Target, a tetratricopeptide repeat protein from Anaerolineae: MPKSKHNRKDKRRNKGGPPARRRLPEGLQLRSFTISDEIDHSYQPGIPDELAEATIMLREGRVKEAKAAFERIIEREPCAREAYLNLAVVHVHLGDEATAETLMRQTLEKFPDYAMPRINLAKTYLHRRQIKEAKEMLLPLDESRKFTSIEFQGYAATWSDILKAEGDSAAAESWKRMLYDVMLKNPAMFR

Starting binder, a 65-residue minibinder: MEFFIPNNEDDFIQQFIQIIQKYKKDYPKLLEKISPLIKEYPDISDDTLQFGLDLLIQVLEEESP

Folding the sequences together gives this model.
């Protein structure tokens, strides 16, 4: 078992594409994922409730109210990464794609370990048929990480679409079947 | 939230799955709810529709007495 801490020990262990991990009857394996919506951040009191309320406003189409709410959250809790992300989404609802993309990139720069900006930017690249760039957005995400349900949904669907665009229909189908099976078996989580 | 680019495929399959789970024991009602969903999303790819139908068949086989 060759292990050298100088040459490659730390660079390769936590990176990779979507390998097959779990065996199927035909010898294929699917990777296990950790999916949890449990919040494990230490925001100031009230911030989690304000984030939830603002997200509901956005879902209900109350876009300008949601925008003001996310801006107030950022003023009080500059580390509330969800507020920055959703402010970018507000601009999609306002039809301002250029600002939305700029805000998404700034969110990624400020919170490099936050998966949602990468997933959204990958979807943007994919929509523009920039397959290499979409792939480069997703590759840094370590698949052994904890994903929220919406992160996992976006991650798996986007990888599937990338693989289909690259001509690997079998791998693309495997990703979609895994995703939809998880969603079917956990309907409350993927509402 | 992932509304940065609208994705009708994701919306469709999510609603399809919710209908399956809600009405899996009432097949006539299930069909009644699926038909208008399909009409609402006329541009859904054949692959995505087939995934939904495969999931439906799987659930109906599991619920069979």
């Amino acid at each position: 078992m060759p292990k050298s801490k100088h040459n490659r020990k730390d660079k390769r262990r936590n990176k990779g594409g979507p390998p097959a991990r779990r065996r199927l009857p035909e010898g294929l394996q699917l990777r296990s994922f950790t999916i949890s919506d449990e919040i494990d951040h230490s925001y100031q009191p009230g911030i989690p409730d304000e984030l939830a309320e603002a997200t509901i406003m956005l879902r209900e189409g109350r876009v300008k109210e949601a925008k003001a709410a996310f801006e107030r959250i950022i003023e009080r809790e500059p580390c509330a990464r969800e507020a920055y992300l959703n402010l970018a989404v507000v601009h999609v609802h306002l039809g301002d794609e250029a600002t939305a993309e700029t805000l998404m990139r700034q969110t990624l720069e400020k919170f490099p370990d936050y998966a949602m900006p990468r997933i959204n930017l990958a979807k943007t690249y994919l929509h523009r048929r920039q397959i290499k760039e979409a792939k480069e957005m997703l590759l840094p995400l370590d698949e052994s990480r904890k994903f929220t349900s919406i992160e996992f949904q976006g991650y798996a669907a986007t990888w599937s679409d990338i693989l289909k665009a690259e001509g690997d229909s079998a791998a693309a189908e495997s990703w979609k079947r895994m995703l939809y099976d998880v969603m079917l078996k956990n309907p409350a989580m993927f509402r | 939230m992932e509304f940065f680019i609208p994705n009708n495929e994701d919306d469709f399959i999510q609603q399809f799955i919710q209908i399956i789970q809600k009405y899996k024991k009432d097949y006539p009602k299930l069909l009644e709810k699926i038909s208008p969903l399909i009409k609402e999303y006329p541009d859904i790819s054949d692959d995505t529709l087939q995934f939904g139908l495969d999931l439906l068949i799987q659930v109906l086989e599991e619920e069979s007495p």

The site was largely helical. Binder helices 1 and 3 met a hydrophobic patch at target Y180, M183 and L184, flanked by basic K123, K164, K176 and R177, while the binder's N-terminal loop reached target V89 and I150. Residues numbered above 65 are always the target's. All structures and changes in binding described here were predicted, not measured.

## Trial 1

Q14->L, D54->P and V59->T together ranked far worse than the start. No reliable pose emerged. The mutations removed the side chains that hydrogen-bonded to the F190 and R191 backbone, paired with R177 and packed against L184. Proline may also have disrupted helix 3.

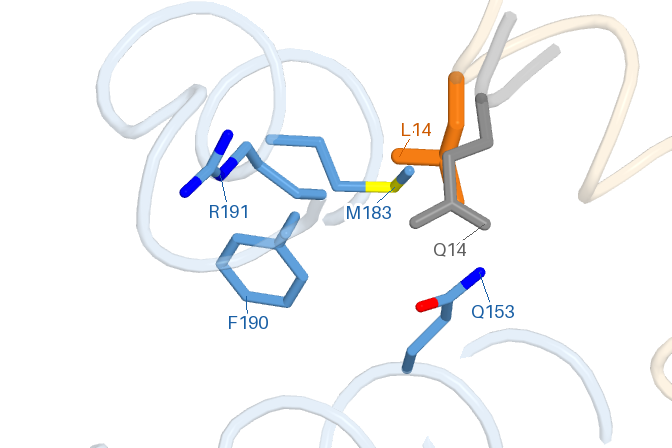
Q14->L overlaid on the earlier pose near Q153, M183, F190 and R191, with the old side chain gray, the new orange and target residues blue. Dashes in these pictures mark polar contacts in a single prediction; the discussion ignores those that don't recur across predictions.

## Trial 2

F3->G with Y27->E strengthened the modelled interaction, giving a new working design. The loop traded the packing of F3 against V89 for backbone hydrogen bonds to N86 and N120, perhaps because glycine let it approach more closely. Position 27, in helix 2, made no lasting contact before or after, though an indirect contribution remained possible.

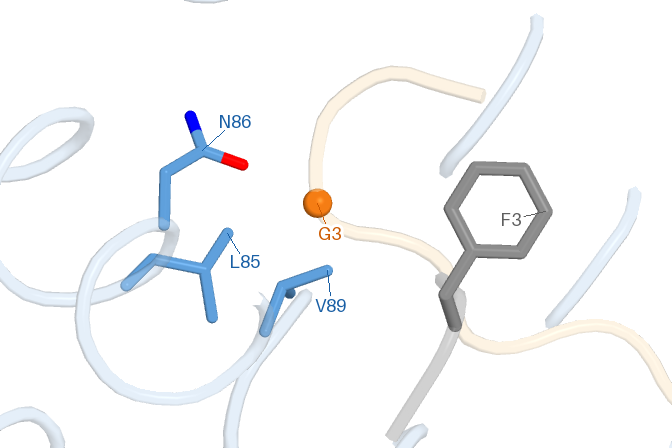
F3->G near L85, N86 and V89, with the old binder overlaid on the new pose.

## Trial 3

F51->I was predicted to boost binding and was kept. This helix 3 position lost contact with E173 but still packed against K176, R177 and Y180, and binder T48 gained a hydrogen bond to K176. The smaller side chain probably fitted better against the tyrosine ring and the aliphatic stems of the basic residues.

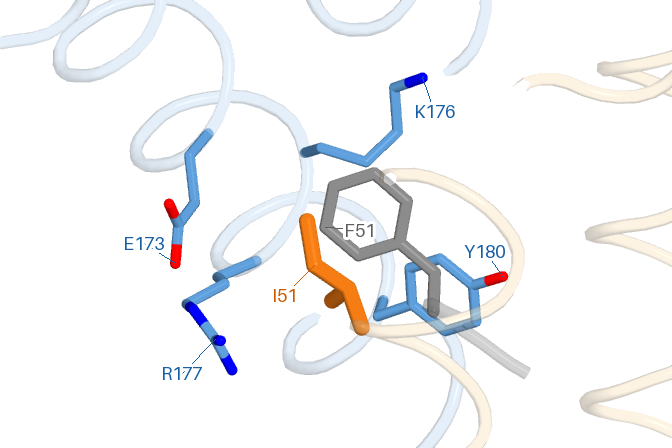
F51->I beside E173, K176, R177 and Y180.

## Trial 4

With D47->F, the modelled interaction became much weaker. The ring packed against K164, A172, E173 and K176, but the salt bridge from helix 3 to K164 was gone. Nonpolar bulk was evidently a poor substitute for a complementary charge.

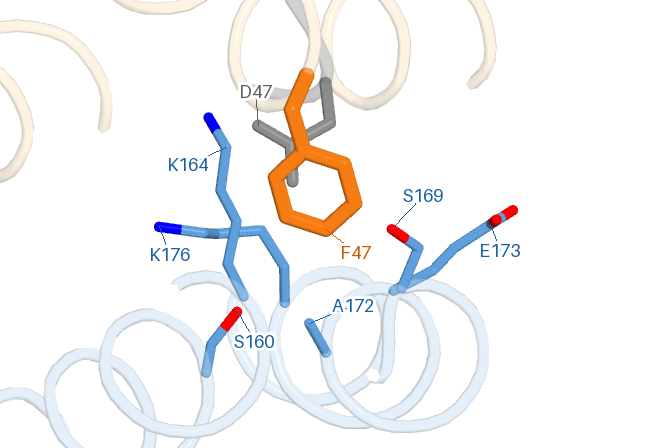
D47->F among K164, A172, E173 and K176.

## Trial 5

F4->Y and N7->Y, both in the loop, sharply diminished predicted binding. F4 had packed against M116, K123, I150 and G154, whereas tyrosine kept only I150, possibly because its hydroxyl was hard to bury. Y7 lay against K123 and H127, where asparagine had made little contact, but the pair was rejected.

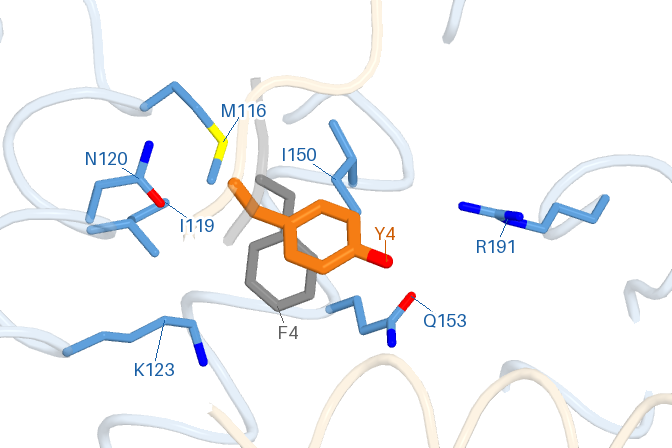
F4->Y near M116, K123 and I150.

## Trial 6

The helix 3 pair G52->D and L55->F ranked worse. D52 gained a salt bridge to K176 and a hydrogen bond to Y180, and F55 added R177 to the leucine's contacts with Y180 and L184. However, the D47–K164 and T48–K176 links disappeared, suggesting that the added bulk displaced useful interactions.

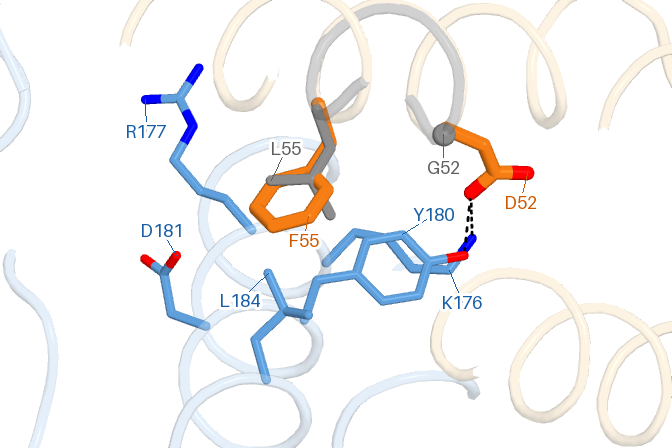
L55->F and G52->D near K176, R177, Y180 and L184, with the old binder overlaid on the new pose.

## Trial 7

Q21->N with S35->D ranked better, and both entered the working design. The shorter amide in helix 1 still hydrogen-bonded to the L184 backbone and touched P187, but no longer packed against L184. Position 35, in helix 2, remained without steady contact. These contacts did not explain the gain.

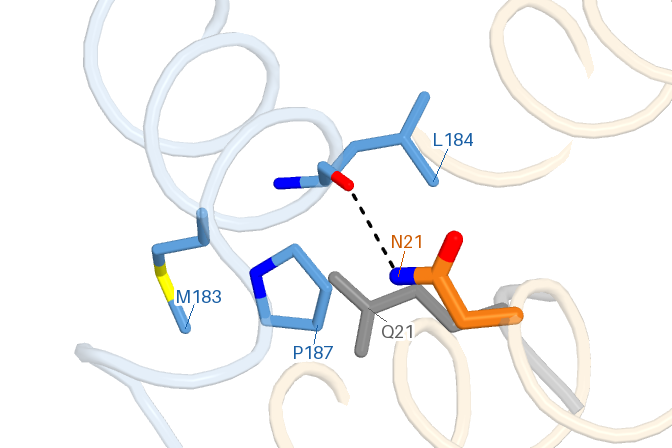
Q21->N beside M183, L184 and P187.

## Trial 8

I5->L and Q14->M left predicted binding essentially unchanged and were not adopted. Leucine preserved the loop's contacts with V89, V92 and N120. Methionine packed against Q153 in place of the glutamine's hydrogen bonds to Q153, F190 and R191, so those bonds appeared dispensable in this combination.

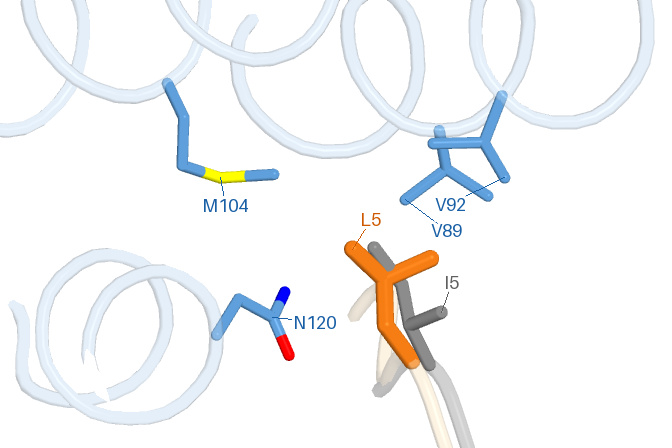
I5->L near V89, V92 and N120.

## Trial 9

Q18->Y with I51->V greatly weakened the modelled interaction. Tyrosine only grazed R191, whose backbone Q18 had hydrogen-bonded from helix 1. Valine kept the isoleucine's partners, but Q14 lost its bonds to the target backbone and D47 its salt bridge to K176. Either mutation could have unsettled the helices.

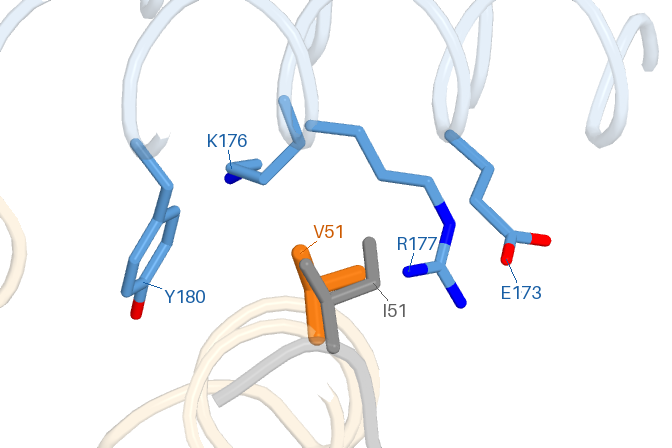
I51->V beside K176, R177 and Y180.

## Trial 10

Combining F4->M and I13->P ranked far worse. Methionine retained the ring's partners and added Q153, while proline reached M183 and L184 as well as Y180. Yet binder E9 lost its salt bridge to K176, and I17 left Y180. Proline lacks a backbone NH and plausibly distorted helix 1.

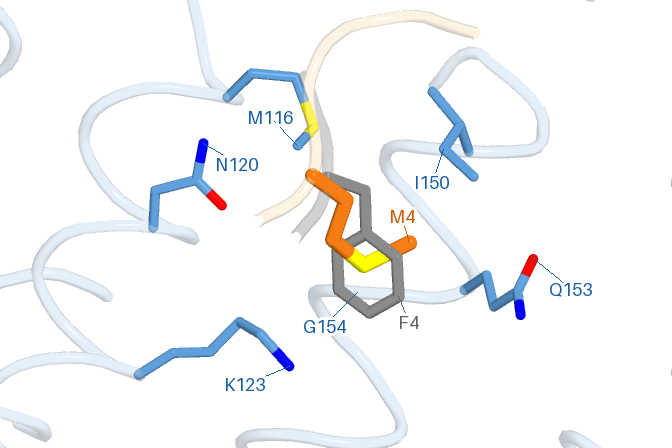
F4->M among M116, K123, I150, Q153 and G154.

## Trial 11

I5->V and D10->N were predicted to diminish binding. The shorter valine lost contact with V89 and the backbone hydrogen bond to N120. In helix 1, neutral asparagine gave up the salt bridge to K123. Both losses may have mattered.

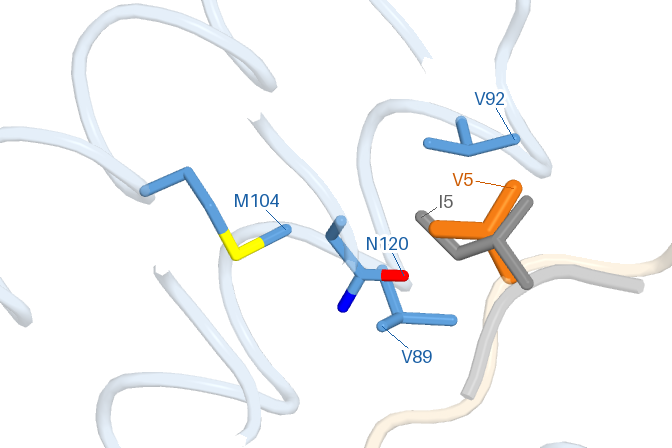
I5->V near V89, V92 and N120.

## Trial 12

Predicted binding fell steeply with E9->A and D10->L. Helix 1 lost its salt bridges to K176 and K123. Alanine scarcely reached Y180, and leucine's packing against Q153 and A157 apparently could not compensate for removing acids from this basic surface.

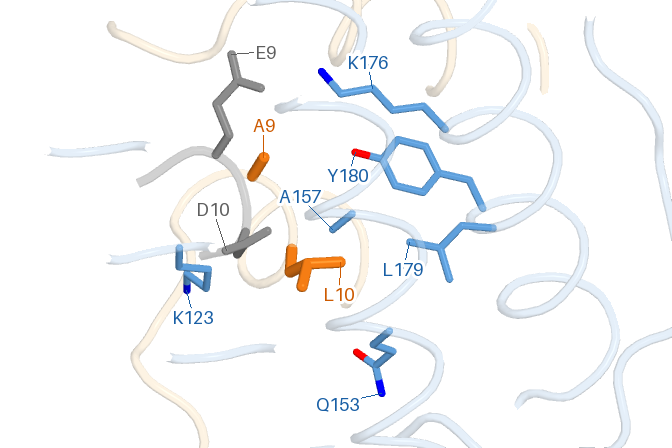
D10->L and E9->A near K123, Q153, A157, K176 and Y180.

## Trial 13

M1->V with I17->L ranked about level with the working design, which was retained. The first residue touched the target only lightly in either form. In helix 1, leucine covered Y180, M183 and L184 as isoleucine had, consistent with their similar size and hydrophobicity.

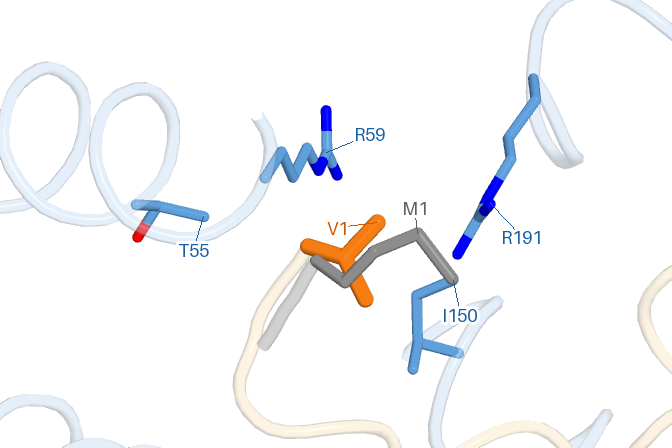
M1->V near target T55, R59 and I150.

## Trial 14

I17->Y and V59->N made the modelled interaction much weaker. Tyrosine hydrogen-bonded to the M183 and F190 backbone but left Y180, and binder N21 lost L184 and P187. In helix 3, asparagine abandoned the valine's packing against L184. More polar side chains seemed ill suited to this hydrophobic patch.

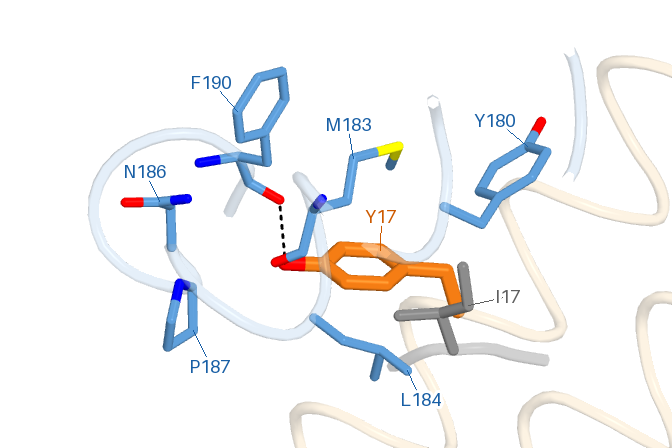
I17->Y among Y180, M183, L184 and F190.

## Trial 15

F4->N with E9->V ranked far worse. The variant had no dependable pose, so its contacts were unknown. It lacked both the ring that had packed against M116 and I150 and the acid that had paired with K176.

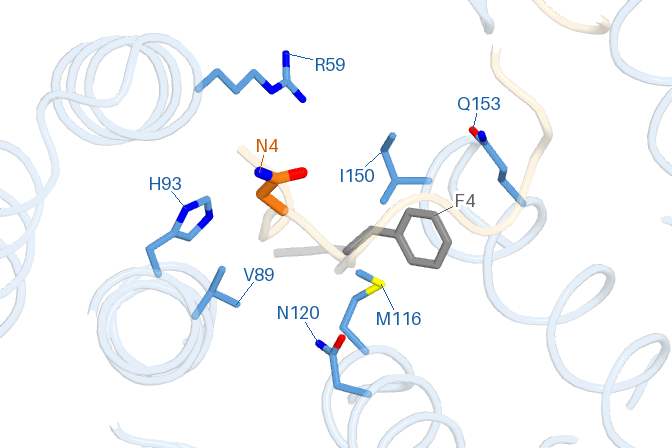
F4->N near M116, N120 and I150.

## Trial 16

E2->P, I5->L and E9->D together boosted predicted binding and were kept. The pose shifted. P2 packed against H127, whereas glutamate had only brushed N86 and I150. L5 exchanged V89 and N120 for H93 while keeping V92. F4 moved from M116 and K123 toward V92, and M1 engaged E97. D9 barely reached K176, so the gain probably came from the resettled loop, although no mutation was isolated.

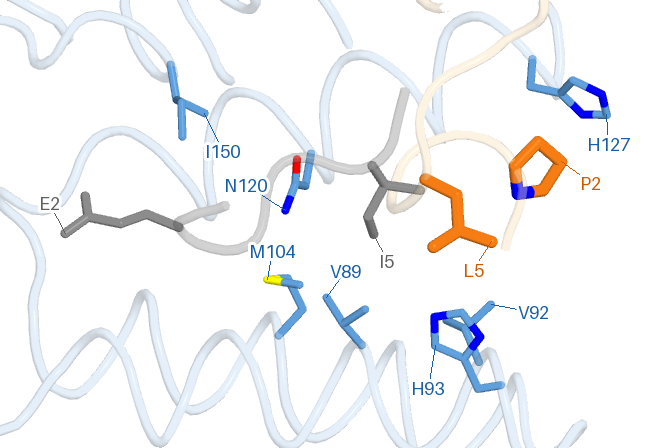
I5->L and E2->P near V89, V92, H93, N120 and H127.

## The resulting design

The best design carried E2->P, F3->G, I5->L, E9->D, Q21->N, Y27->E, S35->D and F51->I. It ranked far better than the start, and its interface was predicted with confidence.

Its sequence: MPGFLPNNDDDFIQQFIQIINKYKKDEPKLLEKIDPLIKEYPDISDDTLQIGLDLLIQVLEEESP

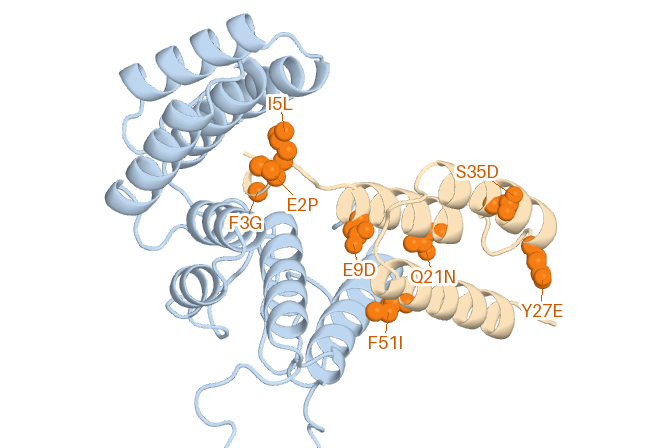
The whole final complex, with the target pale blue, the binder pale orange and side chains differing from the start as orange spheres.

The predictions favored aliphatic side chains at binder positions 13, 17, 51, 55 and 59, covering the target's Y180–L184 patch, with isoleucine preferred to phenylalanine at 51. Around them, acids at 10, 47 and 54 paired with K123, K164 and R177, while Q14, N21 and T48 supplied hydrogen bonds. In the loop, the favored arrangement had proline at 2 and glycine at 3, with F4 resting against V92, M104 and L121, and L5 against V92 and H93.

The predictions argued most directly against replacing D47 with a nonpolar ring. On the less certain evidence of combined mutations, they also disfavored neutralizing D10, replacing F4, putting proline within the helices, and adding bulky or polar groups over the hydrophobic patch.